# Nanobody variants against a LytTR-type domain

The target is the HTH LytTR-type domain-containing protein from Paenibacillus, and the binder is a nanobody; residues are numbered sequentially along each chain.

Target sequence: MNLPLPCINKNKDKVSVFIEEVVLFTVQKNDLLVHTVTEKYILRLQGSLDAFEVIFSPFGFSKLDSGNLVHLAKIKYIDEKLRTAHFDNNLQVNISMPNMHKVKHLPRKTKKTRVDHAI

Starting nanobody, the first template: QVQLQESGGGLVQAGGSLRLSCATSTHLSSLYFVAWFRQAPGKEREFVAVLFPLLGITDYANSVKNRFTISRDNAKNTVYLQMNSLKPEDTAVYYCAAIDLNLSTYFDKNKYNWGQGTQVTVSS

Folding the sequences together gives this model.
């Protein structure tokens, strides 16, 4: 399901950003930022990341930290030791310890199989 | 959960008009958005139009801009899709979808707030 979000680009133009292109939401100076792999936009809708987790969870978004709401399908890999989620274009976000369970089935940084002791 | 019921579909000749209705079980002001999607045979559901009730923001797919208009009647808890200048490629099942801000819900693919759909058929 691909829904357009009302946004403002860096030139202050009103634009639509389709939710399939969105990698994550963050907060900066009371603005909700919408990130694609290439650009940042300001969302023209009111709310908090907590409220948006409820609203956008049907589109595959979930909070991984207090400061982010992440499109889980856009994650390229997880760095388990650093607890970070990595996207295209060197974009990354932190994952809090309580939220690590949300990404346990996603690809990890190391692709070679190694025998590790259970944590 | 909000209940949604679409109506107003039918058979119409190219160039004609139809108005679809999406009746909701709750006040429209309690909804974060109400959107119309459509699905033609063998295709995925595609976005048609959206209304964000709190700010009155509307948006449309490029293929329907200037032909379709989304509107509402708050007293009837109903969102409308006025479809003008219809083309055969507009033939599809039309669905409305909504998310209710006032219900504590965790949505998954099986619990989307969707209506049952209404068929629109545009003949040439």
């Amino acid at each position: 399901m691909n829904l357009p979000l009302p946004c403002i680009n860096k030139n202050k133009d009103k634009v639509s950003v389709f939710i399939e292109e969105v990698v994550l939401f963050t907060v900066q100076k009371n603005d909700l930022l919408v990130h694609t792999v290439t650009e940042k936009y300001i969302l023209r809708l009111q709310g908090s990341l907590d409220a948006f987790e409820v609203i956008f969870s049907p589109f595959g978004f979930s909070k991984l930290d207090s400061g982010n709401l992440v499109h889980l399908a856009k994650i390229k890999y997880i760095d388990e030791k650093l607890r970070t989620a990595h996207f295209d274009n060197n974009l990354q976000v932190n994952i809090s310890m309580p939220n690590m369970h949300k990404v346990k089935h996603l690809p990890r940084k190391t692709k070679k199989t190694r025998v590790d002791h259970a944590i | 959960q909000v209940q949604l019921q679409e109506s107003g579909g039918g058979l119409v000749q190219a160039g004609g008009s139809l108005r679809l209705s999406c009746a909701t079980s709750t006040h429209l002001s309690s909804l974060y958005f109400v959107a119309w999607f459509r699905q033609a045979p063998g295709k995925e559901r595609e976005f048609v139009a959206v209304l964000f009730p709190l700010l009155g923001i509307t948006d449309y797919a490029n293929s329907v801009k200037n032909r379709f208009t989304i509107s509402r009647d708050n007293a009837k808890n109903t969102v409308y899709l006025q479809m003008n200048s219809l083309k055969p490629e507009d033939t599809a099942v039309y669905y409305c979808a909504a998310i209710d801000l006032n219900l504590s819900t965790y949505f998954d693919k099986n619990k989307y707030n969707w209506g049952q759909g209404t068929q629109v058929t545009v003949s040439s």

Every structure and every verdict on binding here is computed, read from how a structure prediction model judges the interface, and none has been measured.

## 1. D59S with Y112F

D59, in CDR2, touches the target's P4 and hydrogen-bonds to its S16. Y112, in CDR3, rests against P58 on the target's helix. Rate the pair of changes, D59S with Y112F, as positive, negative or null for affinity.

Negative, most likely, and by a large margin. The model finds no reliable placement for the variant, so there are no new contacts to read. D59S replaces a charged side chain with a small neutral one, which may cost the link to S16. The two changes come together, so neither can be blamed alone. The template stays as it is.

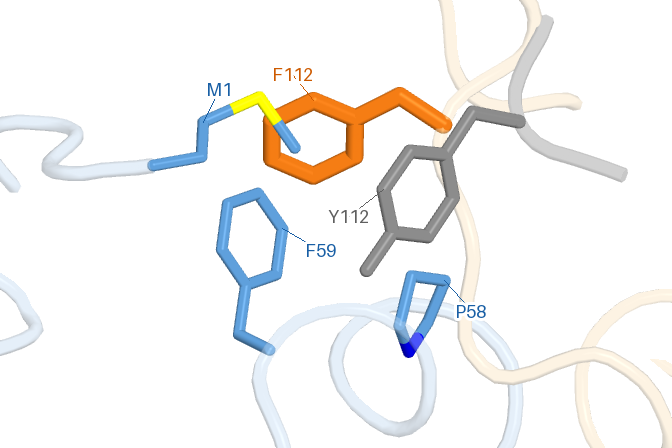
Y112F laid onto the earlier design's pose, with the old side chain in gray, the new one in orange and the target's M1, P58 and F59 in blue. Only one of the repeated predictions is pictured each time, with dashes for its possible hydrogen bonds; the text follows the consensus of the predictions, so the two can differ.

## 2. V50F

V50 sits in CDR2 and makes nonpolar contact with the target's L3. What does V50F do to the binder's affinity for the target?

It lowers it sharply, by prediction. The model again gives no dependable pose. Phenylalanine is as greasy as valine but much larger, so the likely problem is size: the space beside L3 may not admit a ring from this position. The template is unchanged.

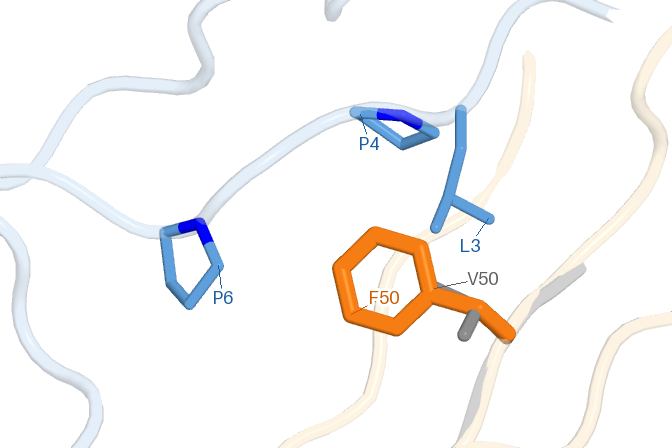
V50F laid onto the earlier design's pose, with the target's L3, P4 and P6.

## 3. Y32L with L103S

Y32, in CDR1, lies against the target's L45, F52 and I55, and its side chain hydrogen-bonds to the backbone of Q46. L103, in CDR3, has no lasting contact with the target. Is the pair Y32L and L103S harmful or helpful?

Harmful, apparently, and the predicted drop is large. The variant's interface is not modelled with any confidence. Y32L removes both an aromatic ring and a polar group from a busy spot, which is a plausible source of trouble, but this variant cannot separate that loss from any effect of L103S. The template stands.

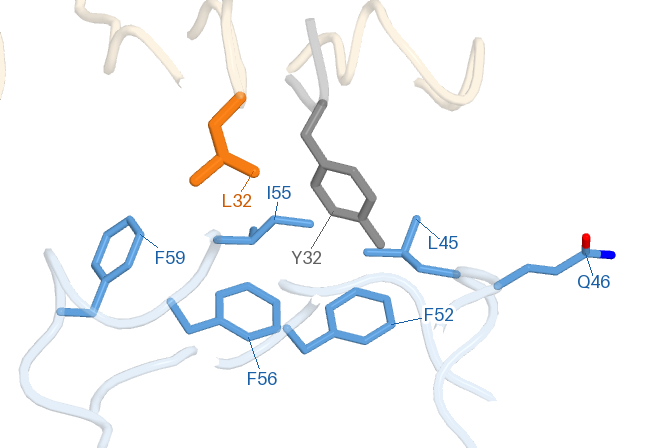
Y32L, with the target's L45, Q46, F52, I55, F56 and F59.

## 4. L55Q with D59T

L55, in CDR2, has only a glancing contact with the target's R44. D59, also in CDR2, touches P4 and hydrogen-bonds to S16. Give a verdict on L55Q with D59T: tighter, looser or same binding?

Same, as far as the model can tell. Q55 now rests on the target's L45, while T59 keeps P4 but no longer shows the bond to S16. A small gain at one position may offset a small loss at the other, though the pair does not reveal either effect separately. The template carries on without them.

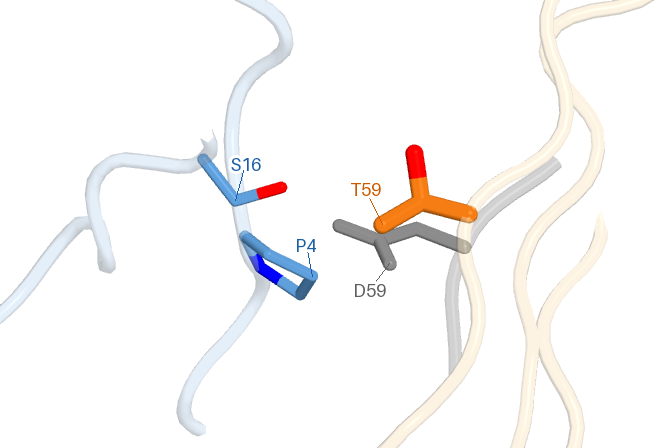
D59T, with the target's P4 and S16.

## 5. Y32V

The template still has Y32, with its contacts to the target's L45, F52 and I55 and its hydrogen bond to the backbone of Q46. I'm tempted to drop Y32V from the panel. Would that mean missing a better binder?

No, drop it; predicted binding declines steeply. The model cannot settle on a pose. Valine is much smaller than tyrosine and has no polar group, so it probably covers too little of this greasy patch and cannot replace the bond to Q46. The template keeps Y32.

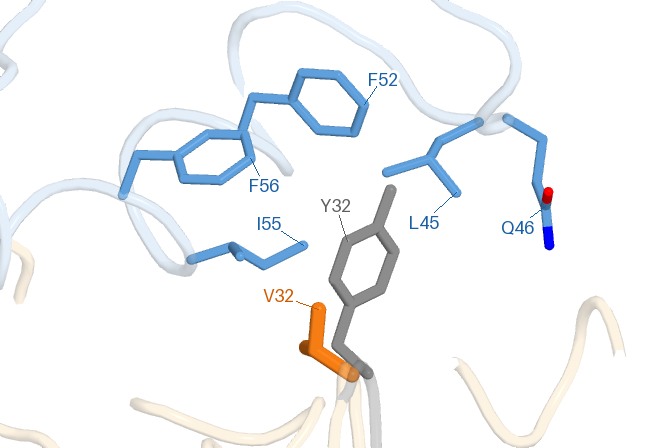
Y32V laid onto the earlier design's pose, with the target's L45, Q46, F52, I55 and F56.

## 6. Y32L

Here Y32L returns without a partner, against the same template and the same starting contacts: the target's L45, F52 and I55, plus the backbone of Q46. Rate Y32L as positive, negative or null for affinity.

Negative, most likely, though the predicted loss is less severe than with Y32V. L32 holds on to I55 but gives up L45, F52 and the hydrogen bond. Leucine is nonpolar, yet smaller than tyrosine and without a ring, which probably explains the thinner contact. The fall is also milder than when L103S came along, a hint that L103S adds harm of its own. The template is retained.

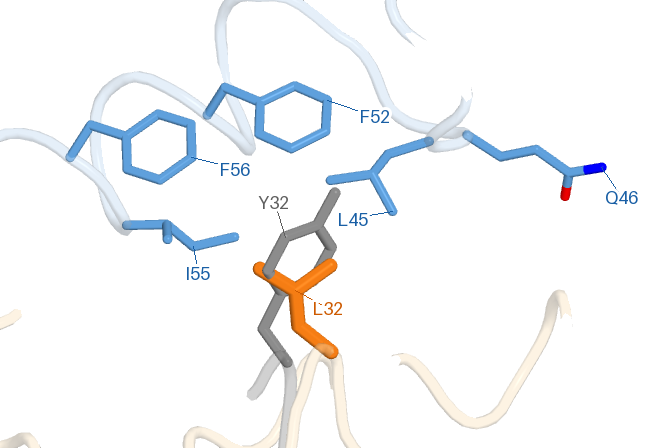
Y32L, with the target's L45, Q46, F52, I55 and F56.

## 7. F33R

F33, next door in CDR1, presses its ring against the target's L3. What does F33R do to the binder's affinity for the target?

It lowers it, and the predicted loss is large. No trustworthy pose emerges. Arginine brings a positive charge to a place where phenylalanine meets a nonpolar side chain, and burying that charge without a partner is likely to be costly. F33 stays in the template.

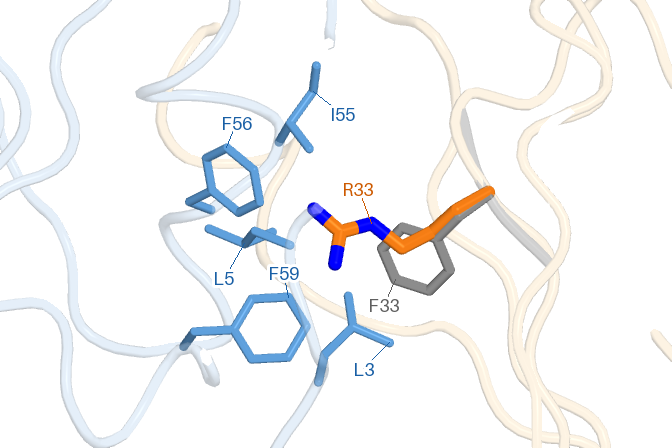
F33R laid onto the earlier design's pose, with the target's L3, L5, I55, F56 and F59.

## 8. Y112M

Y112, in CDR3, leans on the target's P58. Is Y112M harmful or helpful?

Helpful, apparently: the variant is predicted to bind better. M112 reaches M1, at the start of the target chain, and F59, at the end of the helix. A nonpolar side chain plausibly suits these nonpolar neighbors. Y112F, seen earlier only beside D59S, neither supports nor refutes that reading. Y112M is carried forward, so the template now has M112.

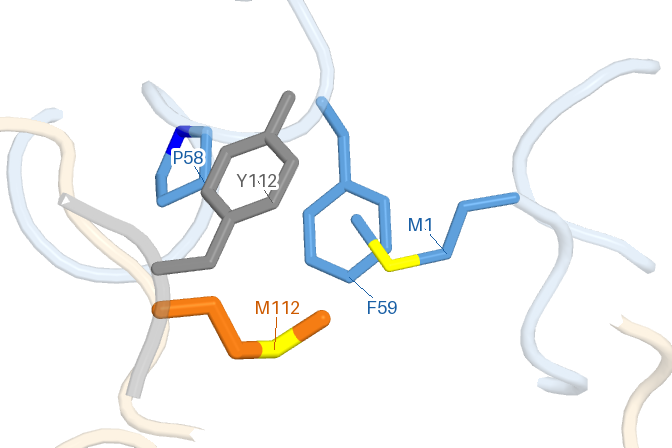
Y112M, with the target's M1, P58 and F59.

## 9. N110S

N110, a little earlier in CDR3, touches S57 on the target's helix. Give a verdict on N110S: tighter, looser or same binding?

Same, by prediction. S110 makes only loose contact, spread over the target's V54, S57 and P58. Serine is smaller than asparagine but still polar, and the modest contact of the original seems to matter little to the outcome. The template keeps N110.

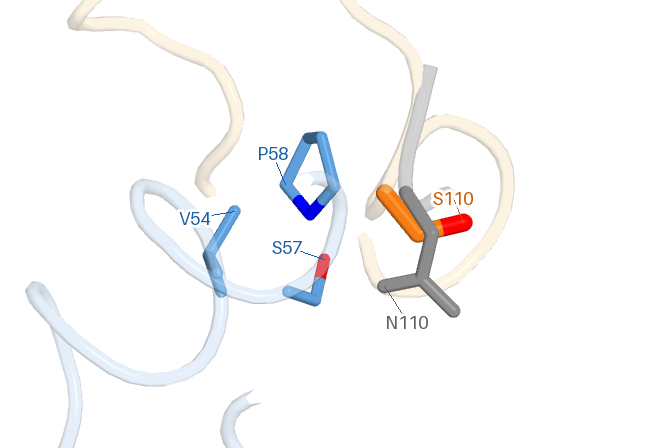
N110S, with the target's V54, S57 and P58.

## 10. F33Y

In the current template F33 touches both L3 and F59 of the target. I'm tempted to drop F33Y from the panel. Would that mean missing a better binder?

No, drop it; binding is predicted to fall a long way. The model loses confidence in the pose, so no new contacts can be listed. Tyrosine keeps the ring and adds one hydroxyl, so the likely fault is that polar group in nonpolar surroundings. With F33R also failing, polarity looks unwelcome here. The template holds.

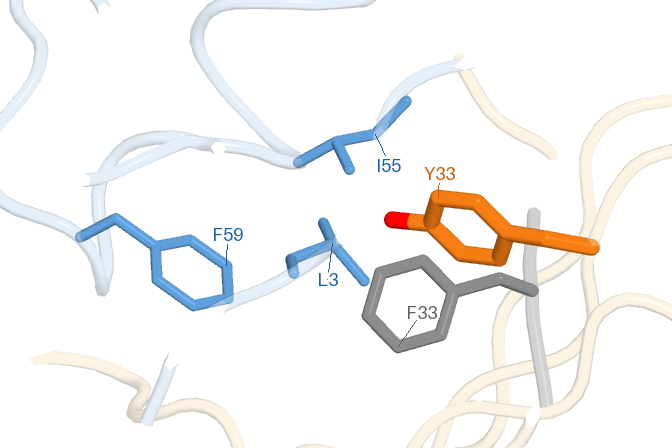
F33Y, with the target's L3, I55 and F59.

## 11. F52Y

F52 of the binder, in CDR2, lies against the target's P6 and L45. Rate F52Y as positive, negative or null for affinity.

Positive, most likely. Y52 keeps P6 and L45 and adds a hydrogen bond from its side chain to the backbone of P4. Nearby, the binder's V50 also picks up contact with P4. The same kind of swap that fails at position 33 is favored here, presumably because the new polar group finds a partner. The template now carries Y52 along with M112.

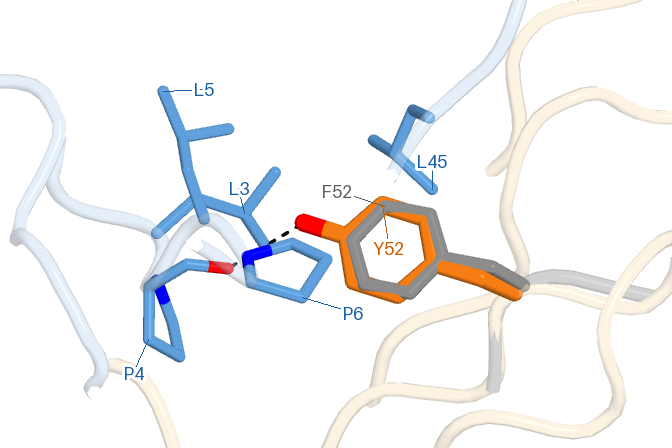
F52Y, with the target's L3, P4, L5, P6 and L45.

## 12. L55E

L55, in CDR2, only grazes the target's R44 and L45. What does L55E do to the binder's affinity for the target?

It raises it, according to the model. E55 settles on L45, and its side chain hydrogen-bonds to the backbone of Q46. Elsewhere, the binder's I57 gains R44 and I99 gains P58. The new hydrogen bond is the likeliest reason; leucine's side chain cannot form one. L55E joins the template.

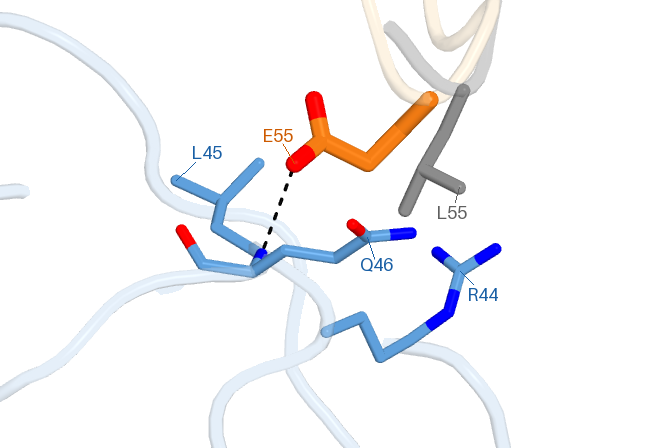
L55E, with the target's R44, L45 and Q46.

## 13. E55D

The template's E55 rests on the target's L45 and hydrogen-bonds to the backbone of Q46. Is E55D harmful or helpful?

Neither, apparently; predicted affinity holds steady. D55 repeats both contacts, although the binder's I99 lets go of P58. Aspartate is shorter than glutamate but has the same charge and the same kind of polar group, which probably explains the similar result. The template keeps E55.

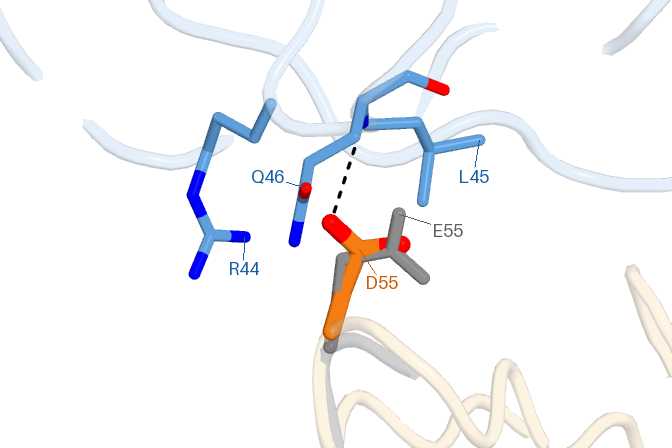
E55D, with the target's R44, L45 and Q46.

## 14. Y32F with M112W

Y32 still touches the target's L45, F52 and I55 and hydrogen-bonds to the backbone of Q46. M112 touches M1, P58 and F59. Give a verdict on Y32F with M112W: tighter, looser or same binding?

Tighter, by prediction. F32 gives up the hydrogen bond but keeps all three nonpolar contacts and adds F56. W112 touches M1, L3 and F59, and its side chain hydrogen-bonds to the backbone of I55. There are losses too: the binder's F33 leaves F59, and I99 leaves P58. Tryptophan's large aromatic surface and new bond may well help, but the pair shares the credit. Both changes enter the template.

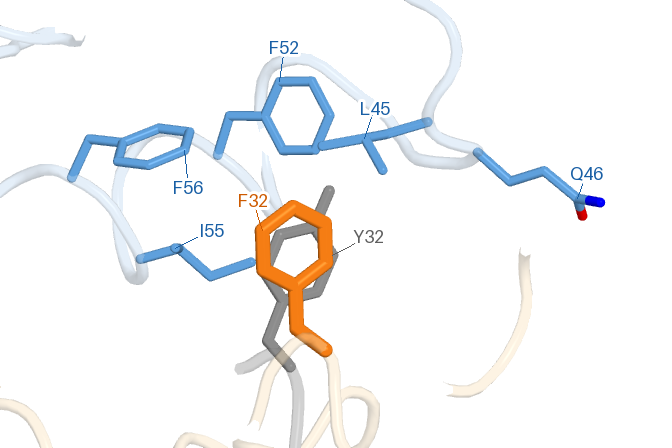
Y32F, with the target's L45, Q46, F52, I55 and F56.

## 15. Y52W with W112F

Y52 touches the target's P6 and L45 and hydrogen-bonds to the backbone of P4. W112 touches M1, L3 and F59 and hydrogen-bonds to the backbone of I55. I'm tempted to drop Y52W with W112F from the panel. Would that mean missing a better binder?

No, drop it; predicted binding declines. W52 spreads over L3, L5, P6 and L45, while F112 keeps M1 and F59. Each change loses its hydrogen bond to the target's backbone, and the extra nonpolar contact at position 52 does not seem to make up for that. Which loss weighs more is unclear. The template keeps Y52 and W112.

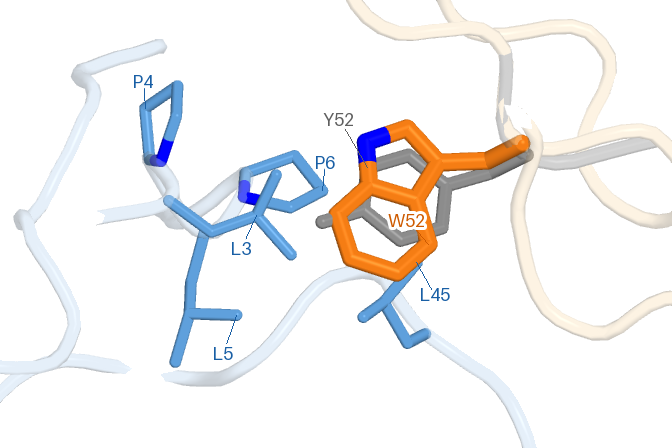
Y52W, with the target's L3, P4, L5, P6 and L45.

## 16. L54A

L54, in CDR2, touches the target's Q46. Rate L54A as positive, negative or null for affinity.

Null, most likely. A54 has no lasting contact with the target, while the binder's L103 gains I55. Trimming leucine to a small side chain loses little in the prediction, so L54 appears to contribute only modestly. The template stays put.

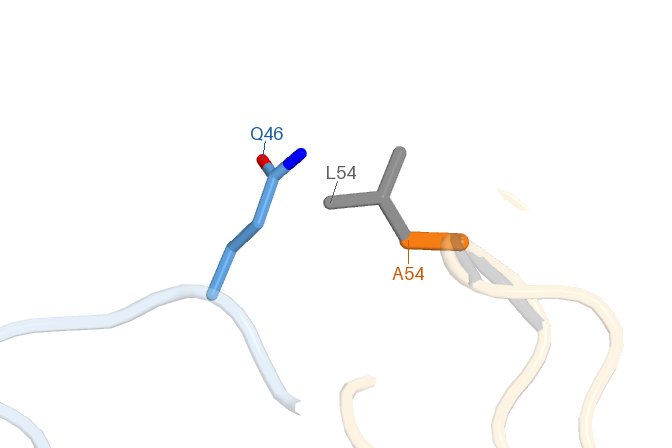
L54A, with the target's Q46.

## 17. L103I

L103, in CDR3, now sits against V54 on the target's helix. What does L103I do to the binder's affinity for the target?

Nothing meaningful; predicted affinity holds steady. I103 meets V54 only lightly. Leucine and isoleucine are equally nonpolar and the same size, so a small difference in contact is unsurprising. The template keeps L103.

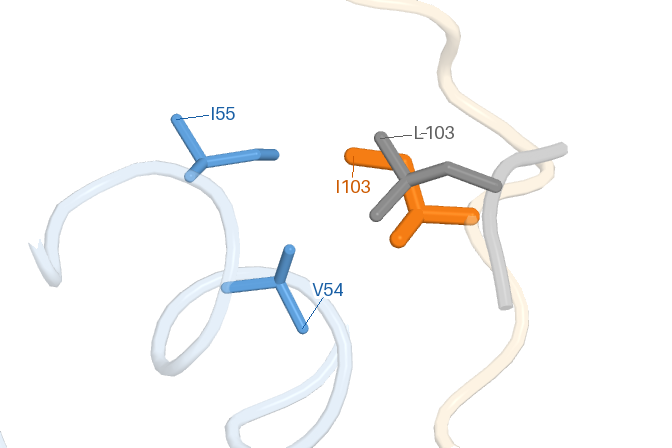
L103I, with the target's V54 and I55.

## 18. F33N with Y52S

F33 touches the target's L3. Y52 touches P6 and L45 and hydrogen-bonds to the backbone of P4. Is the pair F33N and Y52S harmful or helpful?

Harmful, apparently, with a large predicted loss. The model offers no firm pose. Both changes remove an aromatic ring and leave a smaller polar side chain, which probably strips nonpolar cover from the target's first strand and the loop before it. The shares of blame cannot be divided. The template remains as it was.

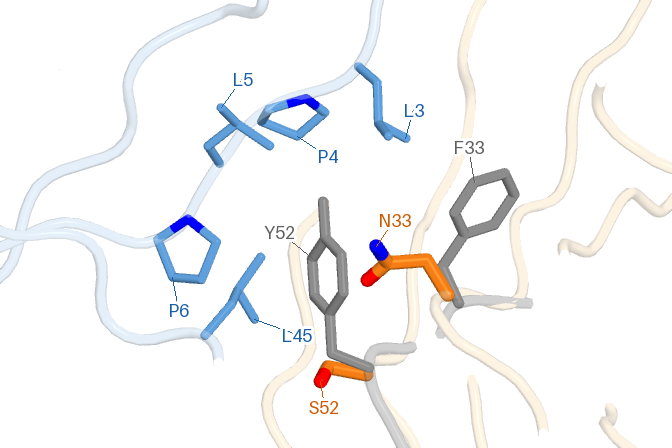
F33N and Y52S laid onto the earlier design's pose, with the target's L3, P4, L5, P6 and L45.

## The final template

The best design is the template that emerged from variant 14. It differs from the start by Y32F, F52Y, L55E and Y112W, and it is predicted to bind far better, with a confidently modelled interface.

Final sequence: QVQLQESGGGLVQAGGSLRLSCATSTHLSSLFFVAWFRQAPGKEREFVAVLYPLEGITDYANSVKNRFTISRDNAKNTVYLQMNSLKPEDTAVYYCAAIDLNLSTYFDKNKWNWGQGTQVTVSS

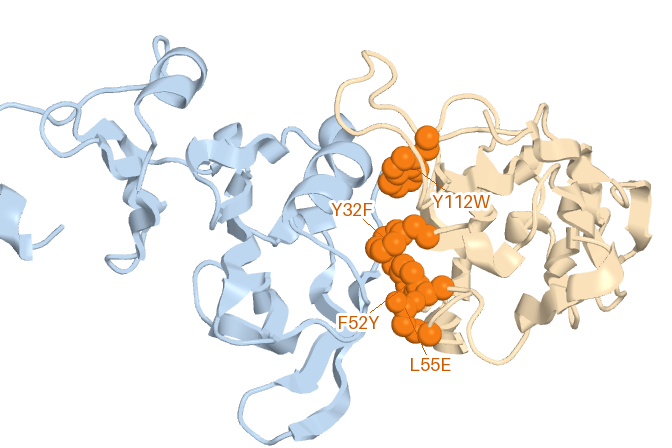
The whole final complex, with the target in pale blue, the binder in pale orange and the side chains that differ from the start as orange spheres.

## What this target wants from a binder

The predictions favor a mostly nonpolar binding surface with a few well-placed polar groups. Position 32 wants an aromatic ring against the target's L45, F52 and I55; leucine and valine both fall short, while phenylalanine does well alongside M112W. Position 33 wants plain phenylalanine against L3, since even tyrosine is predicted to fail. Position 50 suits valine and not the larger phenylalanine.

Polar groups pay where the target's backbone can answer them. Y52 reaches P4, and an acid at position 55 reaches Q46, with glutamate and aspartate about equal. At position 112, methionine improves on tyrosine, and tryptophan, which also bonds to I55, looks better still, though it arrived with Y32F. D59 is worth keeping for its bond to S16, but with some doubt: it was only ever changed in pairs, and D59T with L55Q made little difference.

Positions 54, 103 and 110 tolerate the mild changes L54A, L103I and N110S, so they offer less to gain. The things to avoid are charge or added polarity at 33, extra bulk at 50, and the loss of the ring at 32.